# Edits to a minibinder against a DUF2591 domain-containing protein

The target was a DUF2591 domain-containing protein from the Klebsiella/Raoultella group.

Target sequence: MKVKTANLSGVQLDYAVACSINMGQPILHITSETLFVELAMKVFSPSAKWDQCGELMEKYSISCYQSADPATGKVFHWVGVNELVAPGRRRGLIADNPRVAVCRAVVFAKFGDEIELPDELEGAA

Starting binder sequence: SNGLSPREQVRAAVSKRVNLSEAEFEEFLFIIGPDVLSDVVNPDFDKIIDEDLKEYKIVAARRAAQ

Here is the predicted structure of the unmutated complex.
């Protein structure tokens, strides 16, 4: 199924990140009780785990910052940006969660605006 | 924290559920990742350990079959 990169979250996003990096083939585990991604013999969920997200930020030079509403000064979203792309192609990936914003930026650098995911992930978030 | 380090607290929580050797506990930490040590202060810590053990069992079985 095709999914917009800006809409990825949860296990869909974790799988998409695994496809975006060169660490071997990701394994998608689906049981009646659990749904998770394995990569390189480890549980892989960078959208939920700061240590894994931090490794991505360092390896791919991802900037992450908060976006504020200019009218109120309140922080609304997190923005993730891959700094290694050309300035005209730097696009902020927005999310309510900083790890999700970083992970979306990693996927965008590899696949652009859309990614093809296994149909088994339909409805997963 | 009852005077236990985060690692000791995770080991205690795991031990309530399954008897892991020292080597198997090190494998649990490798497979799940060190971020679990930050979860000791999470109100849902026991639930997190339950889910982590399900995932650990699946990945550990794959590793053993290799």
């Amino acid at each position: 199924m095709k999914v917009k990169t800006a809409n990825l979250s949860g296990v869909q996003l974790d799988y998409a990140v695994a496809c975006s990096i060169n660490m071997g083939q990701p394994i998608l585990h689906i049981t009646s009780e659990t749904l998770f991604v394995e990569l390189a013999m480890k549980v892989f969920s960078p959208s939920a785990k700061w240590d894994q997200c931090g490794e991505l930020m360092e390896k791919y030079s991802i900037s992450c910052y908060q976006s504020a509403d200019p009218a109120t000064g309140k922080v609304f979203h997190w923005v993730g940006v891959n700094e290694l792309v050309a300035p005209g192609r730097r696009r902020g990936l927005i999310a309510d969660n900083p790890r999700v914003a970083v992970c979306r930026a990693v996927v965008f650098a590899k696949f652009g605006d859309e990614i093809e995911l296994p149909d088994e992930l339909e409805g997963a978030a | 924290s009852n005077g236990l380090s985060p690692r000791e607290q995770v080991r205690a929580a795991v031990s309530k559920r399954v008897n892991l050797s020292e080597a198997e506990f090190e494998e649990f930490l490798f497979i799940i990742g060190p971020d679990v040590l930050s979860d000791v202060v999470n109100p849902d810590f026991d639930k997190i350990i339950d889910e982590d053990l399900k995932e650990y069992k699946i990945v550990a079985a794959r590793r053993a079959a290799q």

All structures and binding outcomes described here were computed, and none was measured.

## F30L

F30L, in the binder's second helix, strengthened predicted binding over the starting design. Phe30 had rested against the target's Lys42, and leucine kept that contact with a smaller side chain. The aromatic ring was evidently dispensable, though the contacts did not explain the gain. This candidate became the template, the leading design on which the next edit was made and against which it was judged.

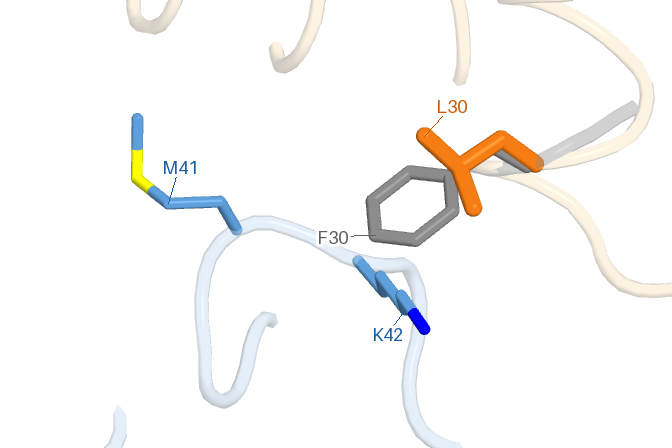
F30L near the target's Met41 and Lys42, with the old side chain in gray, the new one in orange and target residues in blue. Only one of the repeated predictions is pictured each time, with dashes for its possible hydrogen bonds; only those that persist from model to model count as bonds in the text.

## F28Y

With F28Y, also in the second helix, predicted binding was stronger. Neither phenylalanine nor tyrosine made a lasting contact with the target, so any effect of the added hydroxyl was probably indirect. Elsewhere, the binder's Lys54 came to touch the target's Thr34, although how the edit led to this was unclear. Tyr28 joined Leu30 in the template.

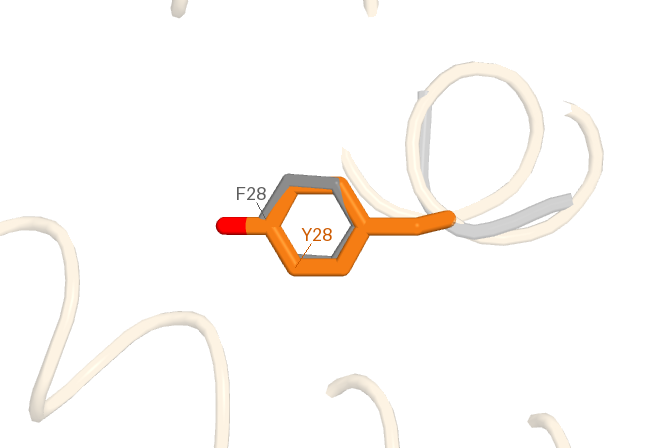
F28Y, with no target residue near enough to be drawn.

## K54N

K54N, in the binder's fourth helix, made predicted binding much weaker. Lys54 had lain against the target's loop residues Glu33 and Thr34, whereas asparagine had no consistent contact with the target. Lysine's reach probably mattered, and its positive charge may have suited the nearby glutamate. A contact gained between the binder's Arg62 and the target's Ile27 did not compensate, and Lys54 stayed.

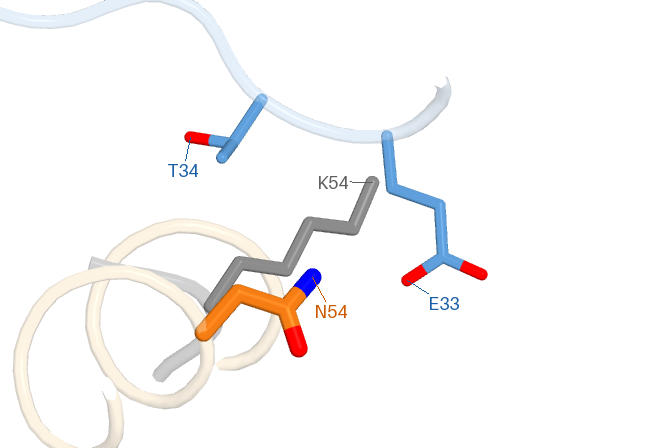
K54N beside the target's Glu33 and Thr34.

## R63N

Predicted binding was far weaker after R63N, near the end of the fourth helix. Arg63 had leaned on the target's Met41, a sidelong contact that suits arginine's long aliphatic stem. Asparagine may have been too short to supply it, but the candidate could not be placed reliably on the target, so its own contacts were unknown. The edit was dropped.

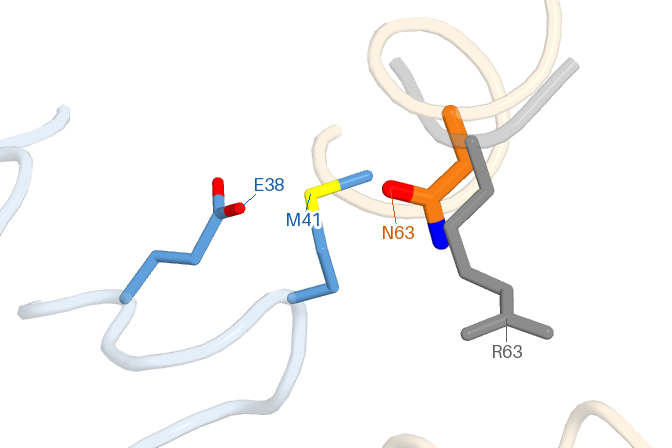
R63N, overlaid on the template's pose, with the target's Glu38 and Met41.

## I58T

The I58T candidate showed much weaker predicted binding. Ile58, in the fourth helix, had sat against His29 and Phe36, both on strands of the target. Threonine is branched like isoleucine but smaller, and it carries a hydroxyl that is costly to bury without a partner. No dependable binding arrangement emerged, and either the lost bulk or the added polarity could have been responsible. The template kept Ile58.

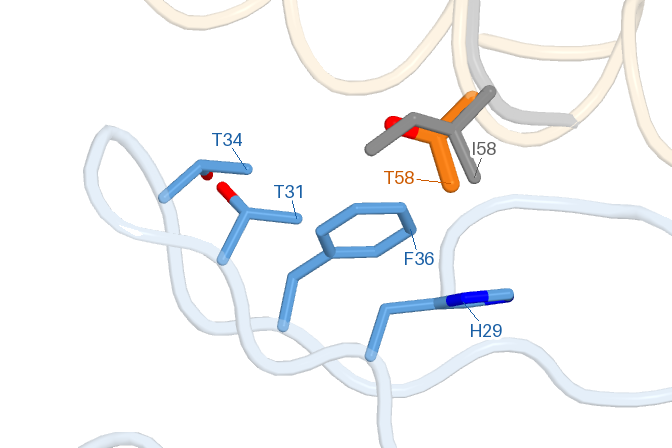
I58T, superimposed on the template's pose, near the target's His29, Thr31, Thr34 and Phe36.

## I32V

I32V, in the second helix, weakened predicted binding. The backbone of binder residue 32 formed a hydrogen bond to the target's Lys49 both before and after the edit, but the binder's Asp35 lost its contact with the target's Asp51. Isoleucine's extra carbon may have helped position the start of the third helix, where Asp35 sat. Valine was not adopted.

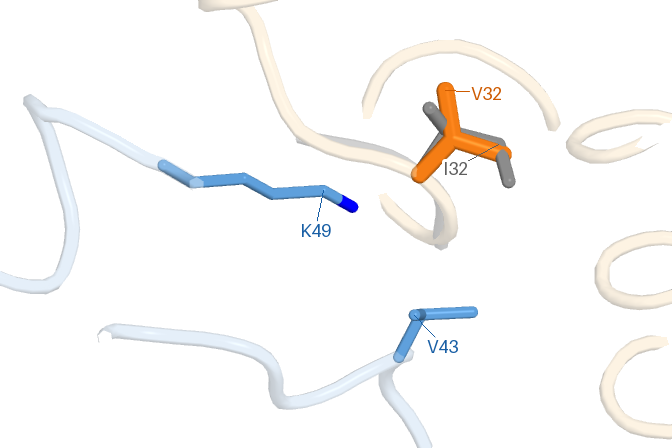
I32V with the target's Val43 and Lys49.

## D35S

Weaker predicted binding followed D35S, in the third helix. Asp35 had touched the target's Lys49 and Asp51, which placed it close to a like charge. Serine removed that apparent repulsion but reached only Lys49, while the binder's Arg62 picked up the target's Ile27. The contact with Asp51, or attraction to the positive Lys49, may have been worth more than the repulsion cost. Asp35 was retained.

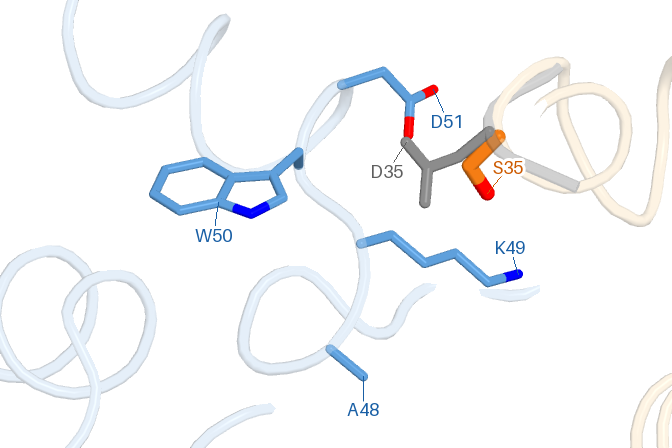
D35S alongside the target's Ala48, Lys49, Trp50 and Asp51.

## E55Y

E55Y, in the fourth helix, left predicted binding much weaker. Glu55 had rested on the target's Phe36 and Val43. In the candidate, the binder docked differently, with Tyr55 touching the target's Val85 and Ala86 and hydrogen bonding to the backbone of Leu84 and Ala86. The large, rigid ring may have fitted the original site poorly, and the new hydrogen bonds belonged to a less favorable arrangement. The template was unchanged.

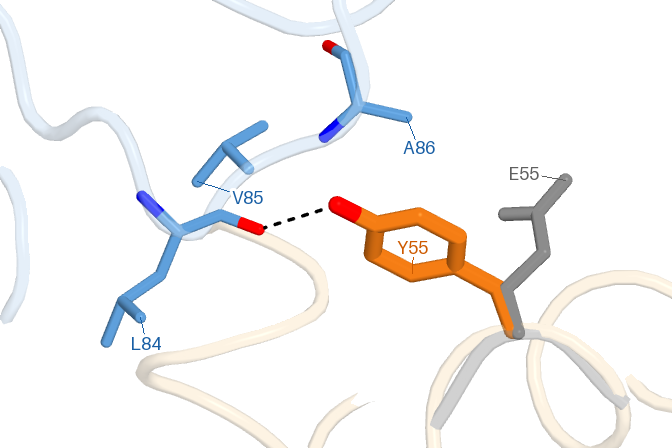
E55Y near the target's Leu84, Val85 and Ala86, with the earlier binder overlaid on the new pose.

## R63Y

For R63Y, predicted binding was far weaker. An aromatic ring can sit well against methionine, yet replacing the arginine that touched the target's Met41 left the binder's placement uncertain. Since asparagine had fared similarly, bulk alone seemed insufficient, and arginine's flexible reach or its charge may have been what counted. Arg63 stayed.

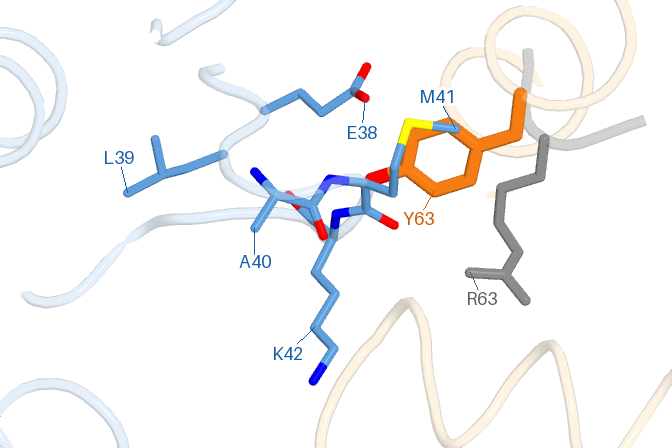
R63Y, laid over the template's pose, beside the target's Glu38 through Lys42.

## L30D

L30D made predicted binding stronger. Leu30 had simply rested against the target's Lys42, whereas aspartate formed a salt bridge with it. The binder's Arg63 also gained a hydrogen bond to the backbone of the target's Met41. The progression from phenylalanine through leucine to aspartate suggested that this lysine was better served by an opposite charge than by a large nonpolar neighbor. The candidate became the template, carrying Tyr28 and Asp30.

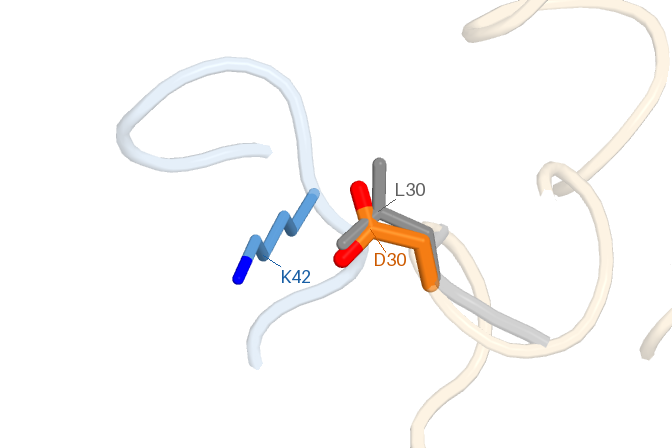
L30D next to the target's Lys42.

## V59Q

Predicted binding became much weaker with V59Q. Val59, in the fourth helix, had nestled among the target's Phe36, Glu38 and Met41. Glutamine brought a longer side chain and a polar amide to a spot that probably suited something compact and nonpolar. The modelled complex was too uncertain to distinguish crowding from unwelcome polarity, and the edit was discarded.

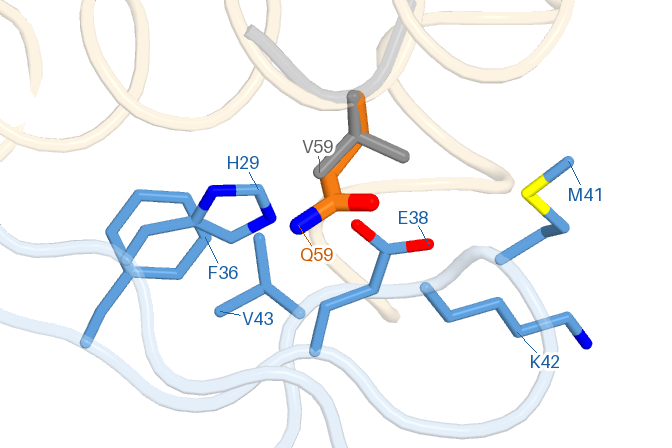
V59Q, overlaid on the template's pose, with target residues including Phe36, Glu38 and Met41.

## I58V

I58V left predicted binding about the same. Valine preserved the contacts with the target's His29 and Phe36, although the binder's Lys54 slipped off the target's Thr34. Because valine and threonine are close in size and shape, this pointed to polarity as the likelier problem with I58T, albeit on an earlier template. With no gain from valine, Ile58 remained.

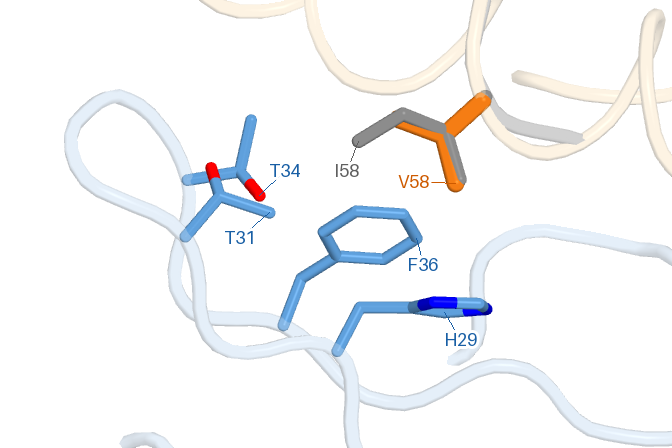
I58V near the target's His29, Thr31, Thr34 and Phe36.

## E55I

The E55I edit gave weaker predicted binding. Isoleucine touched the target's Phe36 and Val43 just as glutamate had, and the binder's Ile58 gained a contact with the target's Thr34. A hydrophobic residue might have seemed a natural match for those neighbors, and the contacts did not account for the decline. Glu55 was kept.

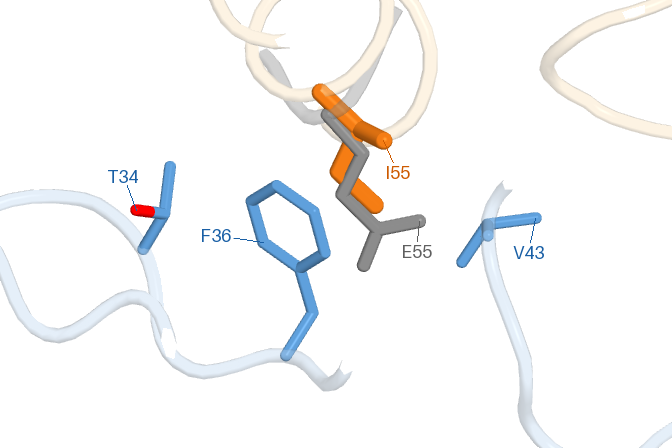
E55I with the target's Thr34, Phe36 and Val43.

## E55R

Reversing the charge with E55R made little difference to predicted binding. Arginine maintained the contacts with the target's Phe36 and Val43, presumably through its aliphatic stem, so a negative charge seemed unnecessary here. The binder's Glu51 gained a hydrogen bond to the target's Thr34, while the binder's Asp35 lost one to the backbone of the target's Trp50. These changes may have offset each other, and the template stood.

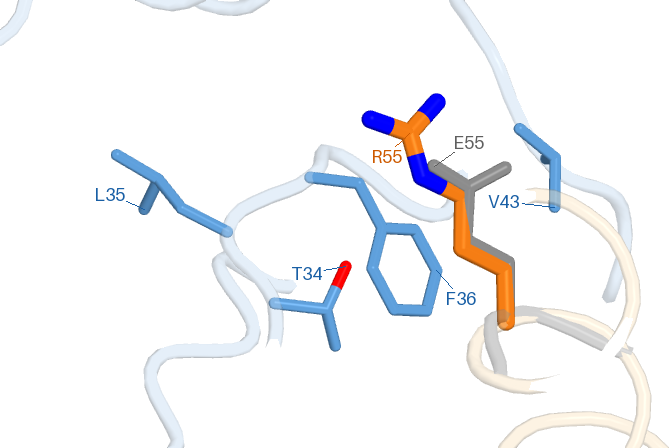
E55R beside the target's Thr34, Leu35, Phe36 and Val43.

## E55D

With E55D, predicted binding was essentially unchanged. The shorter aspartate still touched the target's Phe36 but gave up Val43 and formed a hydrogen bond to Thr34. The bond from the binder's Asp35 to the target's Trp50 backbone was again lost. Position 55 seemed able to trade contacts at little cost, but the edit offered no advantage and was not carried forward.

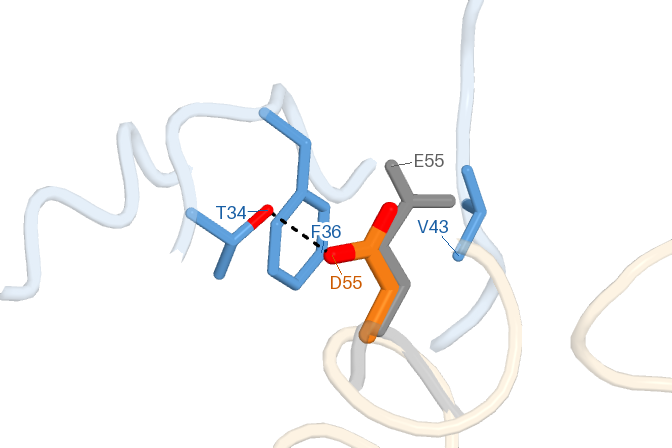
E55D near the target's Thr34, Phe36 and Val43.

## I58K

I58K resulted in much weaker predicted binding. It put a long, charged side chain where isoleucine had met the target's His29 and Phe36, and no trustworthy docked structure was obtained. Alongside the threonine and valine results, this suggested that the patch needed a nonpolar partner and that lysine's carbon chain was no substitute. Ile58 was retained.

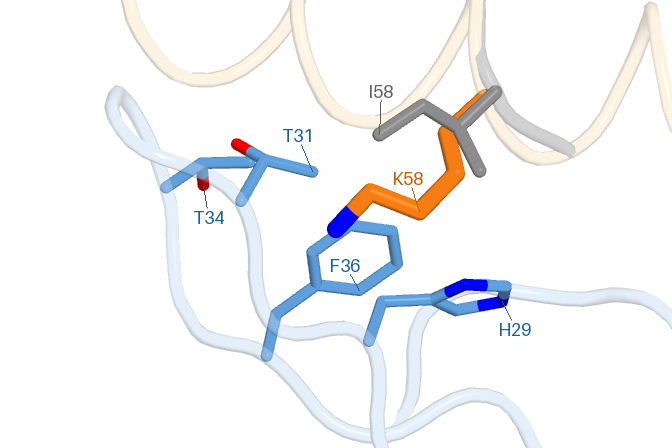
I58K, superimposed on the template's pose, with the target's His29, Thr31, Thr34 and Phe36.

## P34S

Predicted binding held roughly level after P34S, at the start of the third helix. Pro34 had rested against the target's Asp51, and serine formed a hydrogen bond to that residue instead. Such a bond competes with water, and any benefit may have been balanced by the loss of proline's rigidity. The template kept Pro34.

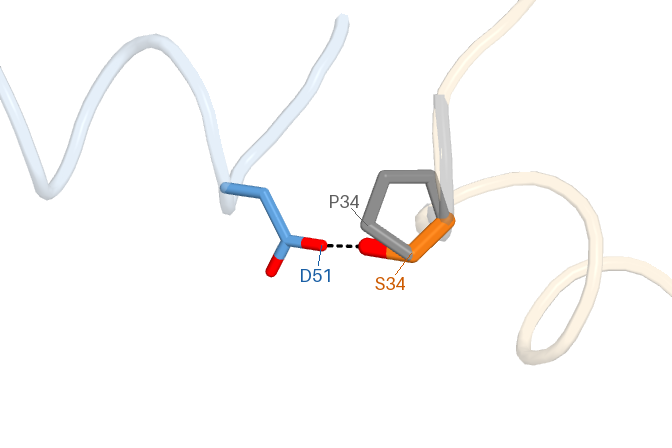
P34S next to the target's Asp51.

## E55S

E55S produced no clear change in predicted binding. Serine kept the contact with the target's Phe36 but not Val43. Elsewhere, the binder's Pro34 lost touch with the target's Asp51, and Asp35 lost its hydrogen bond to the target's Trp50 backbone. None of these contacts appeared essential in this candidate. Position 55 had accepted polar residues of varied size and charge, but none improved on Glu55, which stayed.

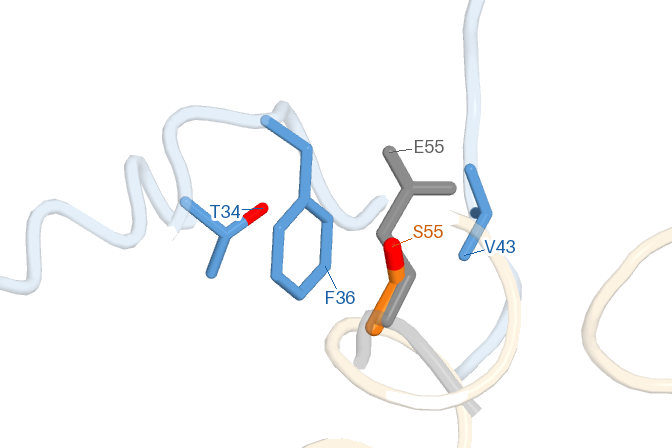
E55S with the target's Thr34, Phe36 and Val43.

## The final design

The best design was the L30D candidate, which differed from the start by F28Y and F30D. Its predicted binding was much stronger than the starting design's, and its interface was modelled with confidence.

Final binder sequence: SNGLSPREQVRAAVSKRVNLSEAEFEEYLDIIGPDVLSDVVNPDFDKIIDEDLKEYKIVAARRAAQ

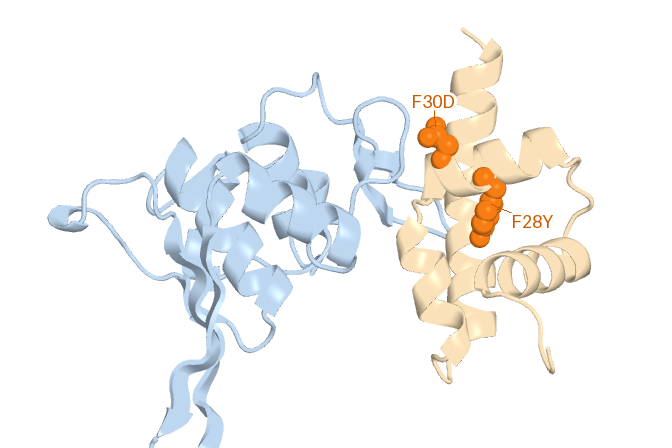
The whole final complex, with the target in pale blue, the binder in pale orange and the side chains that differ from the start as orange spheres.

## What the predictions favored

The predictions favored a fourth helix with compact nonpolar side chains at its core: isoleucine or valine at 58 against the target's His29 and Phe36, and valine at 59 against Phe36, Glu38 and Met41. Long, positive residues flanked them, with Lys54 at the target's Glu33 and Thr34 and Arg63 at Met41. The binder's Arg62 formed a salt bridge with the target's Glu38, although it was never edited.

Around the second and third helices, the preferred choices were aspartate at 30 to pair with the target's Lys42, isoleucine at 32, and aspartate at 35 despite the target's nearby Asp51. Backbone hydrogen bonds linked the binder's Ile31 and Ile32 to the target's Val43 and Lys49, respectively. Tyrosine was preferred to phenylalanine at 28 without any steady contact of its own. There was latitude at 34, for proline or serine, and at 55, for glutamate, aspartate, arginine or serine.

The predictions argued most strongly against polar or charged residues at 58, glutamine at 59, asparagine at 54, and asparagine or tyrosine at 63. They also disfavored the more hydrophobic choices at 55, isoleucine and especially tyrosine, even though the target's neighboring Phe36 and Val43 were nonpolar.